Substitutions in a minibinder against a bacterial acetyltransferase

Our target is the [ribosomal protein bS18]-alanine N-acetyltransferase from Chromobacteriaceae.

Target sequence: MSSVRLFHPTDPQQLASLEQQATQHPWRVGQYRDSLAAGYPCYGLFGDDGSLMGFALIMRVLDEAEILNIVIAKEHQSQGFGLQLMQSMLHNLRDDCCHRLFLEVRESNAPARKLYQRCGFRQCGLRKNYYPVSGGREHAILMEASL

Starting binder sequence: MEAKRYFPNYEEDLKEAVRELIERIYKRYLEFKERYENGDESALPMVEEGIAQLKFLTAFYKELLKR

Structure prediction before any mutation:
Amino acid sequence: MSSVRLFHPTDPQQLASLEQQATQHPWRVGQYRDSLAAGYPCYGLFGDDGSLMGFALIMRVLDEAEILNIVIAKEHQSQGFGLQLMQSMLHNLRDDCCHRLFLEVRESNAPARKLYQRCGFRQCGLRKNYYPVSGGREHAILMEASL
Amino acid sequence: MEAKRYFPNYEEDLKEAVRELIERIYKRYLEFKERYENGDESALPMVEEGIAQLKFLTAFYKELLKR
């Protein structure tokens, strides 16, 4: 019985620590602190006990938005929670007069790209050699959804 | 699942990102303002939101420049 809602993280370290366990290329705590200070909205996926299971940090430009970072805690990955977070956030954004949502994803991340396609995203661009990888860089796929 | 913006030079990239955000909001705000001035009253909430976001973000950017 997890739920998704907009929330105001009071401790950027909570977000940084959750991501550090969840991905190979986490943001630093300073990036969370400054993003929250800039007023960027944050959606949280919460368990029944109130624990934070995942989150998405958004940059809002009036009737458009961009996902700056989306994270599911390691112990909760591959259980459908990423889809739940995304679908609930899309619903809330549409209800809040957001008509387009953008994201960036590693070209090599086929599972994530397929999930986003299921959610209504489609490729709208490419950033060449954007993300670091071992021994080089890889492209970012830019994706857009109409809400 | 991972959609993430990359910040290789964090301090300079943050200032640039906030400046670009201000520019994007201003451009979109002008589109809503023109619609409102041409009689589309449904544009007013976005005109008001644009003013509020620009006021907040320009003050925030000013503080970033001190760092």
């Amino acid at each position: 019985m997890s739920s998704v809602r907009l929330f105001h993280p009071t401790d950027p370290q909570q977000l940084a620590s959750l991501e550090q366990q969840a991905t190979q290329h986490p943001w630093r705590v300073g990036q969370y602190r400054d993003s929250l200070a800039a007023g960027y909205p944050c959606y949280g996926l919460f368990g029944d006990d109130g624990s934070l299971m995942g989150f998405a940090l958004i940059m809002r430009v009036l009737d458009e938005a961009e996902i700056l970072n989306i994270v599911i805690a390691k112990e909760h990955q591959s259980q459908g929670f990423g889809l739940q977070l995304m679908q609930s956030m899309l619903h809330n954004l549409r209800d809040d007069c957001c008509h387009r949502l953008f994201l960036e994803v590693r070209e090599s991340n086929a599972p994530a790209r397929k999930l986003y396609q299921r959610c209504g995203f489609r490729q709208c661009g490419l950033r060449k050699n954007y993300y670091p990888v071992s021994g080089g860089r890889e492209h970012a796929i830019l994706m857009e959804a109409s809400l | 699942m991972e959609a993430k913006r990359y910040f290789p030079n964090y301090e300079e990239d943050l200032k640039e990102a906030v400046r670009e955000l201000i520019e994007r909001i201003y451009k979109r705000y002008l589109e809503f303002k023109e619609r409102y001035e041409n009689g589309d009253e449904s544009a007013l909430p976005m005109v008001e939101e644009g003013i509020a976001q620009l006021k907040f973000l320009t003050a925030f950017y000013k503080e970033l420049l001190k760092r």

Every structure and binding outcome here is a computer prediction, and none has been measured.

We begin with R5M+Y10G+R24N. The binder's R5, in its N-terminal loop, and R24, in its first helix, both form salt bridges with target E66, while its Y10 hydrogen bonds to target G30 and D34. Carrying these substitutions, the mutant is probably a weaker binder than the starting sequence, which remains our working design. M5 keeps the backbone bond to target L68, but both bridges disappear, and glycine gives up the tyrosine's contacts. Leaving E66 without its positive partners is a plausible cause, though we cannot separate the three changes.

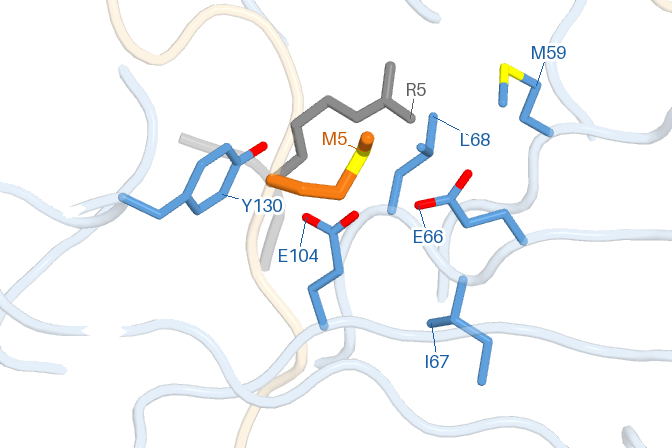
R5M beside target E66, L68 and E104, with the old side chain gray, the new one orange and target residues blue. Dashes in these pictures mark polar contacts in a single prediction; only those that persist from model to model count as bonds in the text.

Next is R28Q. This arginine in the binder's first helix lies against target L62 and pairs with D63. The predicted interaction between target and mutant suffers badly, so we keep arginine. Glutamine still rests on L62 but cannot make the salt bridge. With only one substitution involved, we have good reason to suspect that the charge matters.

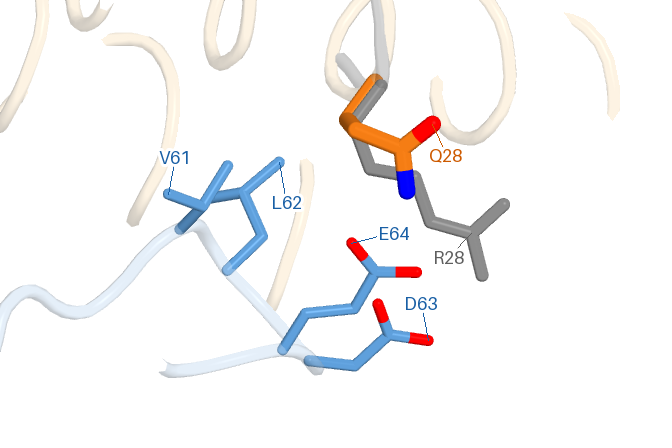
R28Q with target L62 and D63.

Now take R5A+M46L+L57V. Binder R5 reaches target E66 and L68. In the second helix, M46 covers target L62 and D63, and L57 just grazes A38. The way I read the prediction, this is a large loss for binding, and we leave it behind. A5 keeps only backbone bonds, L46 hardly reaches L62, and V57 has no steady contact. The missing bridge and the thinner cover over L62 may both contribute.

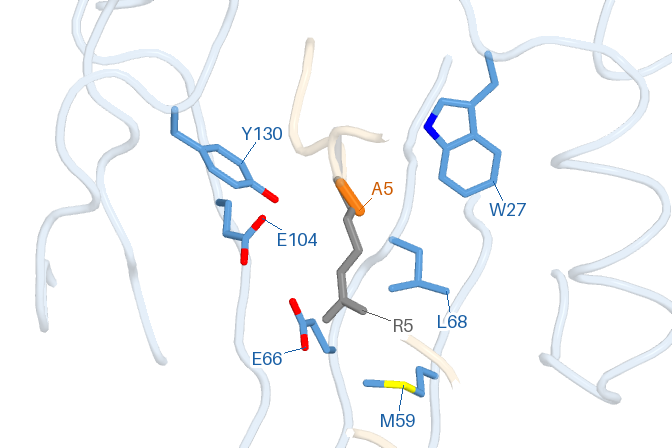
R5A with target W27, E66 and L68.

In F7D+Y10A+L14K, we replace binder F7, which lies on target W27 and Q31, along with Y10 and L14, which both touch target D34. Computationally, the mutant binds comparably to the working design, which stays. D7 makes little contact, A10 touches Q31, and K14 forms a salt bridge with D34 as binder R67 loses its own. Either the two rings contribute little, or the new pairing makes up for them.

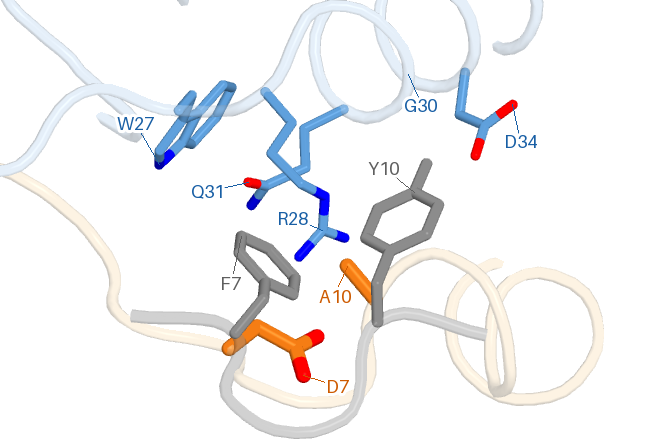
Y10A and F7D near target W27, Q31 and D34.

Y6K changes a loop residue of the binder that rests on target Y130, Y131 and P132. In the model, it neither helps nor hurts binding, and we retain tyrosine. The lysine sits elsewhere, bonding to the backbone of target L68 and pairing with E66 and E104, although near the positive R127. Binder R5 loses its bridge to E66, so this looks like a trade of contacts.

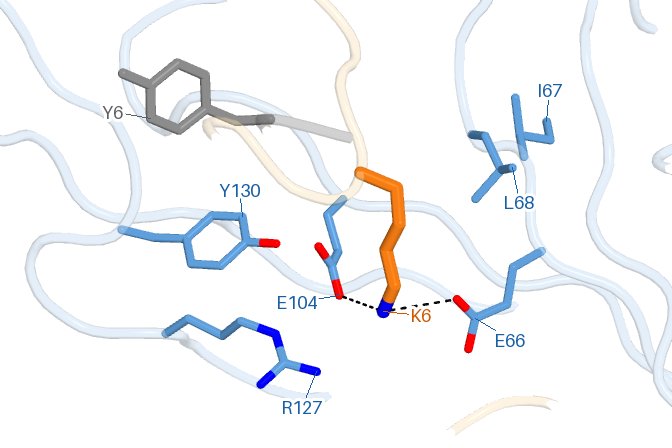
Y6K near target E66, E104, R127 and Y130, with the old binder laid onto the new pose.

Then comes K4Q+F7I+I25W. Binder K4 pairs with target E19 and lies against W27 and N69, F7 also touches W27, and I25 sits on target V61 and L62. Under these substitutions, predicted binding is much worse, and none is kept. Q4 preserves most of the lysine's contacts, but the E19 salt bridge becomes a neutral hydrogen bond. I7 leaves W27, and W25 keeps the same partners while binder R24 comes off V61. Lost charge or added bulk could be responsible.

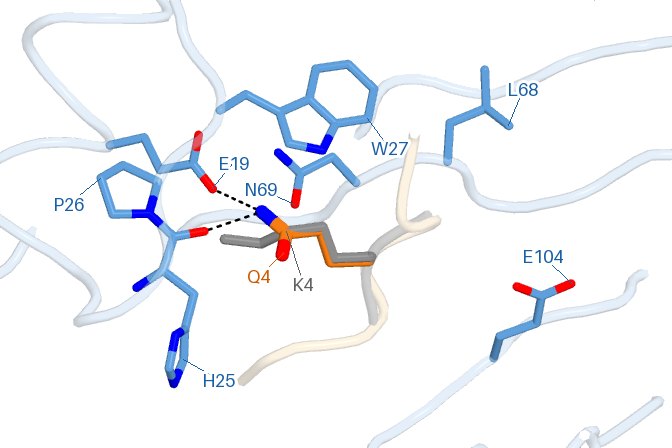
K4Q with target E19, H25, W27 and N69.

Consider L21Q, in the binder's first helix, where leucine lies against target Y40 and M59. With glutamine there, we probably have a stronger binder, and it becomes the working design. Q21 keeps both contacts and adds hydrogen bonds to Y40 and the backbone of target R60. The likely explanation is that this greasy-looking patch also offers polar partners, which an amide can use and leucine cannot.

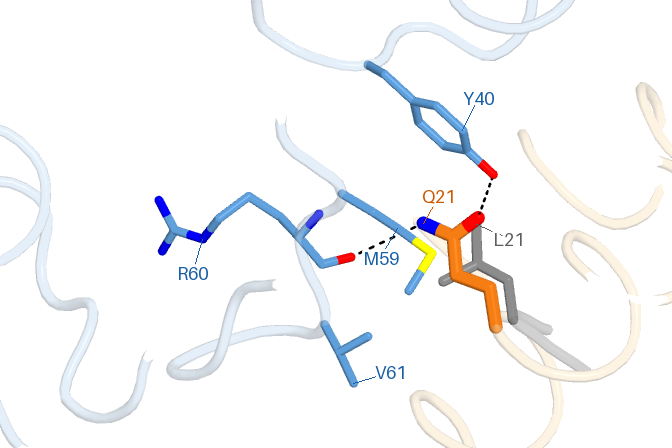
L21Q with target Y40, M59 and R60.

We turn to F32Y+E48K+L57Y. Binder F32 covers target L62 and D63, E48 has no steady contact, and L57 brushes target A38. The modelled interaction is essentially unaffected, so we pass over this mutant. Y32 hydrogen bonds to D63 but leaves L62, and K48 finds no partner. Y57 bonds to the backbone of A38 and touches Y40. The extra bonds bring no evident benefit, perhaps because they replace bonds to water.

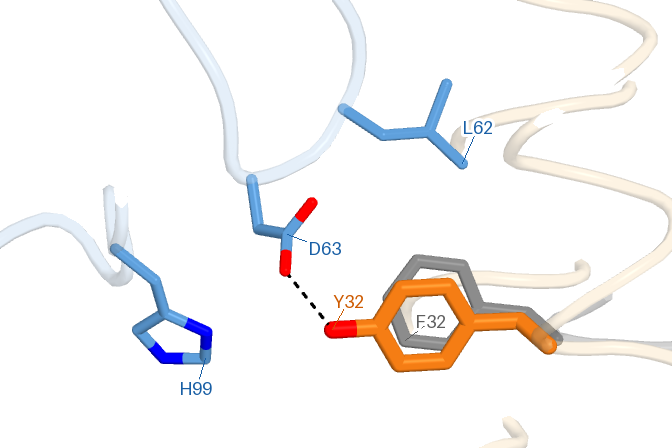
F32Y with target L62 and D63.

With L14F, we return to the binder leucine that lies against target D34. As I see it, the prediction is a gain for binding, and F14 joins the working design. The ring spans target D34 and S35, and farther away binder Q53 picks up a hydrogen bond to the backbone of target L62. A broader side chain probably covers this target helix more fully.

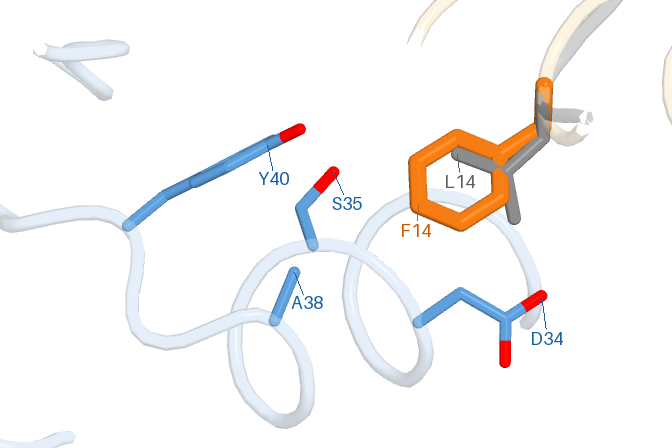
L14F with target D34, S35, A38 and Y40.

Now we try L57Y alone, replacing the binder leucine at the edge of target A38. In the calculation, this mutant binds about as well as the working design, so leucine stays. Tyrosine again bonds to the backbone of A38 and lies against A38 and Y40. The added contacts do not explain the unchanged result.

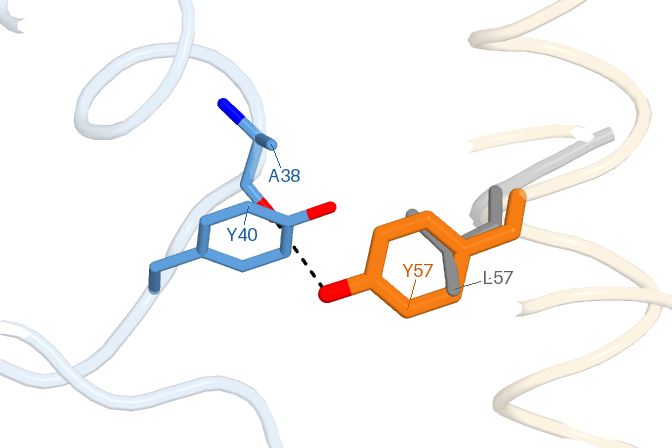
L57Y with target A38 and Y40.

Our next mutant is A17M+R35A+Q53M. Binder A17 and R35, both in the first helix, have no steady target contact, while Q53 in the second touches target L62 and bonds to its backbone. When binding is modelled, the combination helps, and all three enter the working design. M17 reaches target Y40, M59 and L68, M53 trades L62 for R60, and A35 stays clear of the target. Methionine filling hydrophobic space that alanine left empty is an attractive explanation, but no substitution here is tested alone.

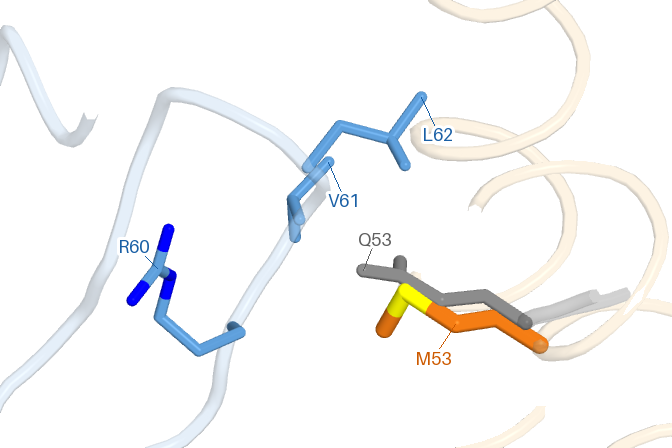
Q53M with target R60, V61 and L62.

In Y29H+M53L+F56Y, we change binder Y29, which skims target L62, M53, which rests on R60, and F56, which rests on A38. Under this combination, expected binding is about the same, and we do not adopt it. H29 and L53 make only glancing contact with L62, while Y56 adds a hydrogen bond to the backbone of target A37. That bond might be offsetting the lost R60 contact, or both might matter little.

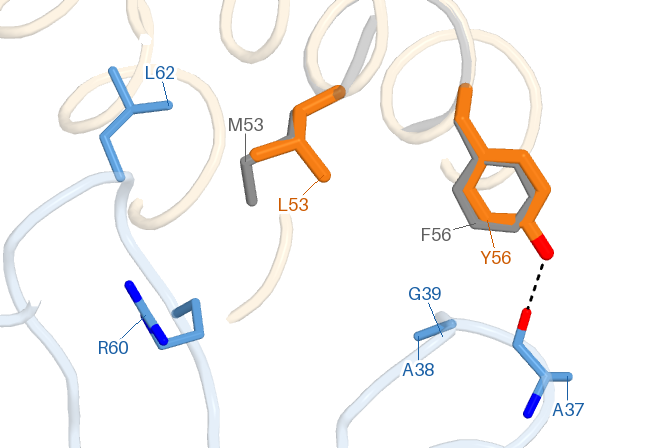
F56Y and M53L with target A37, A38, R60 and L62.

F56Y by itself adds just a hydroxyl to the binder ring lying on target A38. Carrying it, the binder is probably no different in strength, and phenylalanine remains. The bond to A37 appears again without a benefit, which suggests that the previous mutant had little to offset.

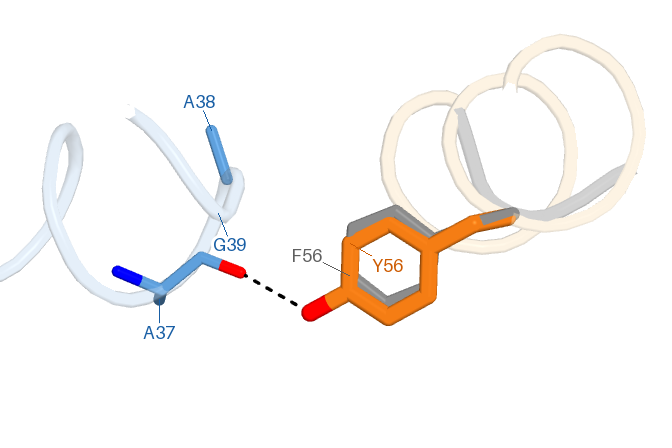
F56Y with target A37, A38 and G39.

Now consider K4Q+Q21L+M53Q. Binder K4 pairs with target E19, Q21 hydrogen bonds to Y40 and R60, and M53 lies on R60. The predicted interaction with the target suffers, and the working design stands. Q4 again gives up the salt bridge, L21 loses both hydrogen bonds, and Q53 only brushes R60 and L62. Undoing L21Q probably accounts for some of this. Both mutants containing K4Q fare poorly, which casts suspicion on it without isolating it.

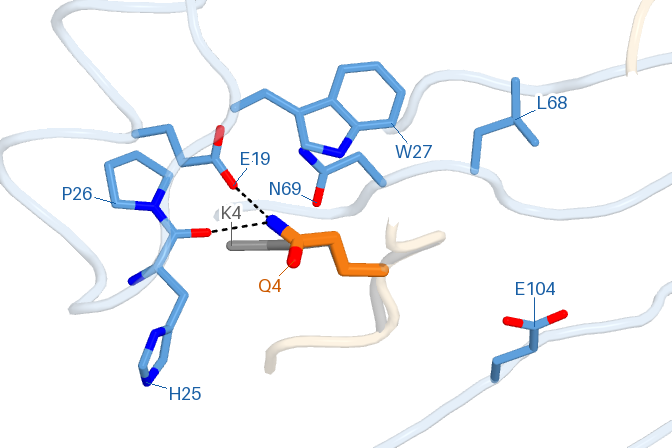
K4Q with target E19, H25, W27 and E104.

F60V shrinks a residue in the binder's second helix that covers target A37 and A38. My reading of the prediction is that it makes no real difference to binding, so we keep F60. Valine holds on to A38 and loses A37, suggesting that a large ring is optional here.

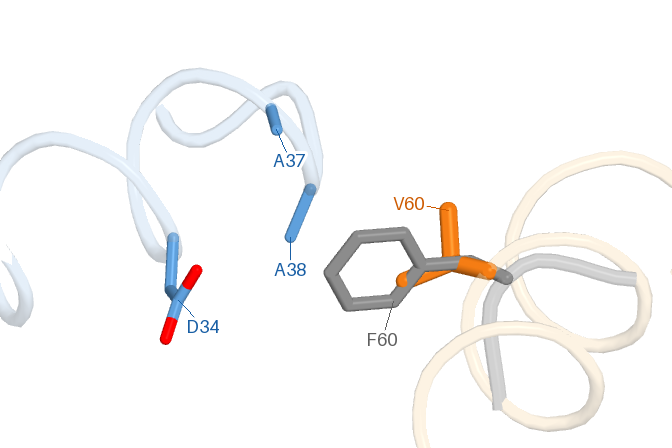
F60V with target D34, A37 and A38.

I25M replaces the binder isoleucine on target V61 and L62. Computationally, binding is comparable to that of the working design, and I25 stays. Methionine touches the same pair, while binder M53 slips off target R60. Either medium-sized hydrophobic side chain seems to serve.

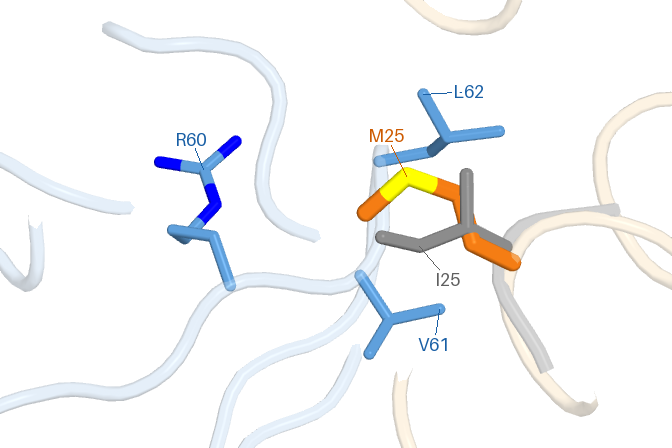
I25M with target R60, V61 and L62.

The best design overall therefore carries L14F+A17M+L21Q+R35A+Q53M. It is predicted to bind far better than the starting sequence, with a confidently modelled interface.

Final binder sequence: MEAKRYFPNYEEDFKEMVREQIERIYKRYLEFKEAYENGDESALPMVEEGIAMLKFLTAFYKELLKR

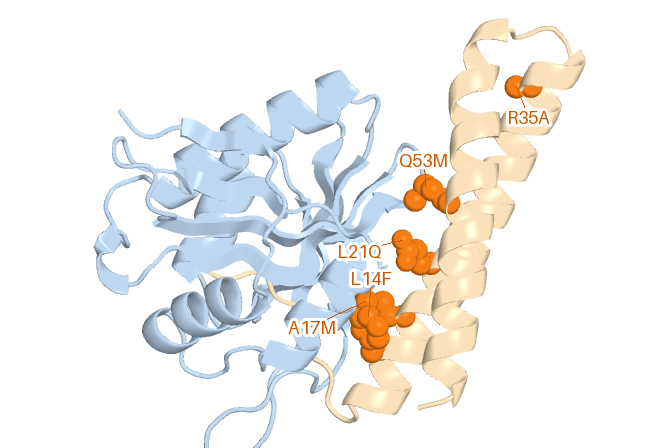
The final complex, with the target pale blue, the binder pale orange and the side chains that differ from the start as orange spheres.

So what does this target want? The predictions favor positive side chains facing its acidic residues, most clearly binder R28 against target D63. K4 against E19, and R5 and R24 around E66, also look worth keeping, although that evidence comes from combined substitutions. The binder's first six residues make many contacts, including backbone bonds to target L68, I70 and E104, but we have not varied the first three.

Along the binder's first helix, the predictions favor an aromatic ring at 14 over target D34 and S35, and glutamine at 21 to bond with Y40 and R60. Methionine at 17, reaching Y40, M59 and L68, is favored as part of a group. Hydrophobic residues at binder positions 25, 32 and 46 cover target L62, with either isoleucine or methionine acceptable at 25.

The predictions argue against neutralizing those positive charges and, less certainly, against tryptophan at 25 or leucine at 46. Around target A37 and A38 they are largely indifferent: tyrosine at binder position 56 or 57 adds a hydrogen bond with no expected gain, and valine at 60 has no clear cost.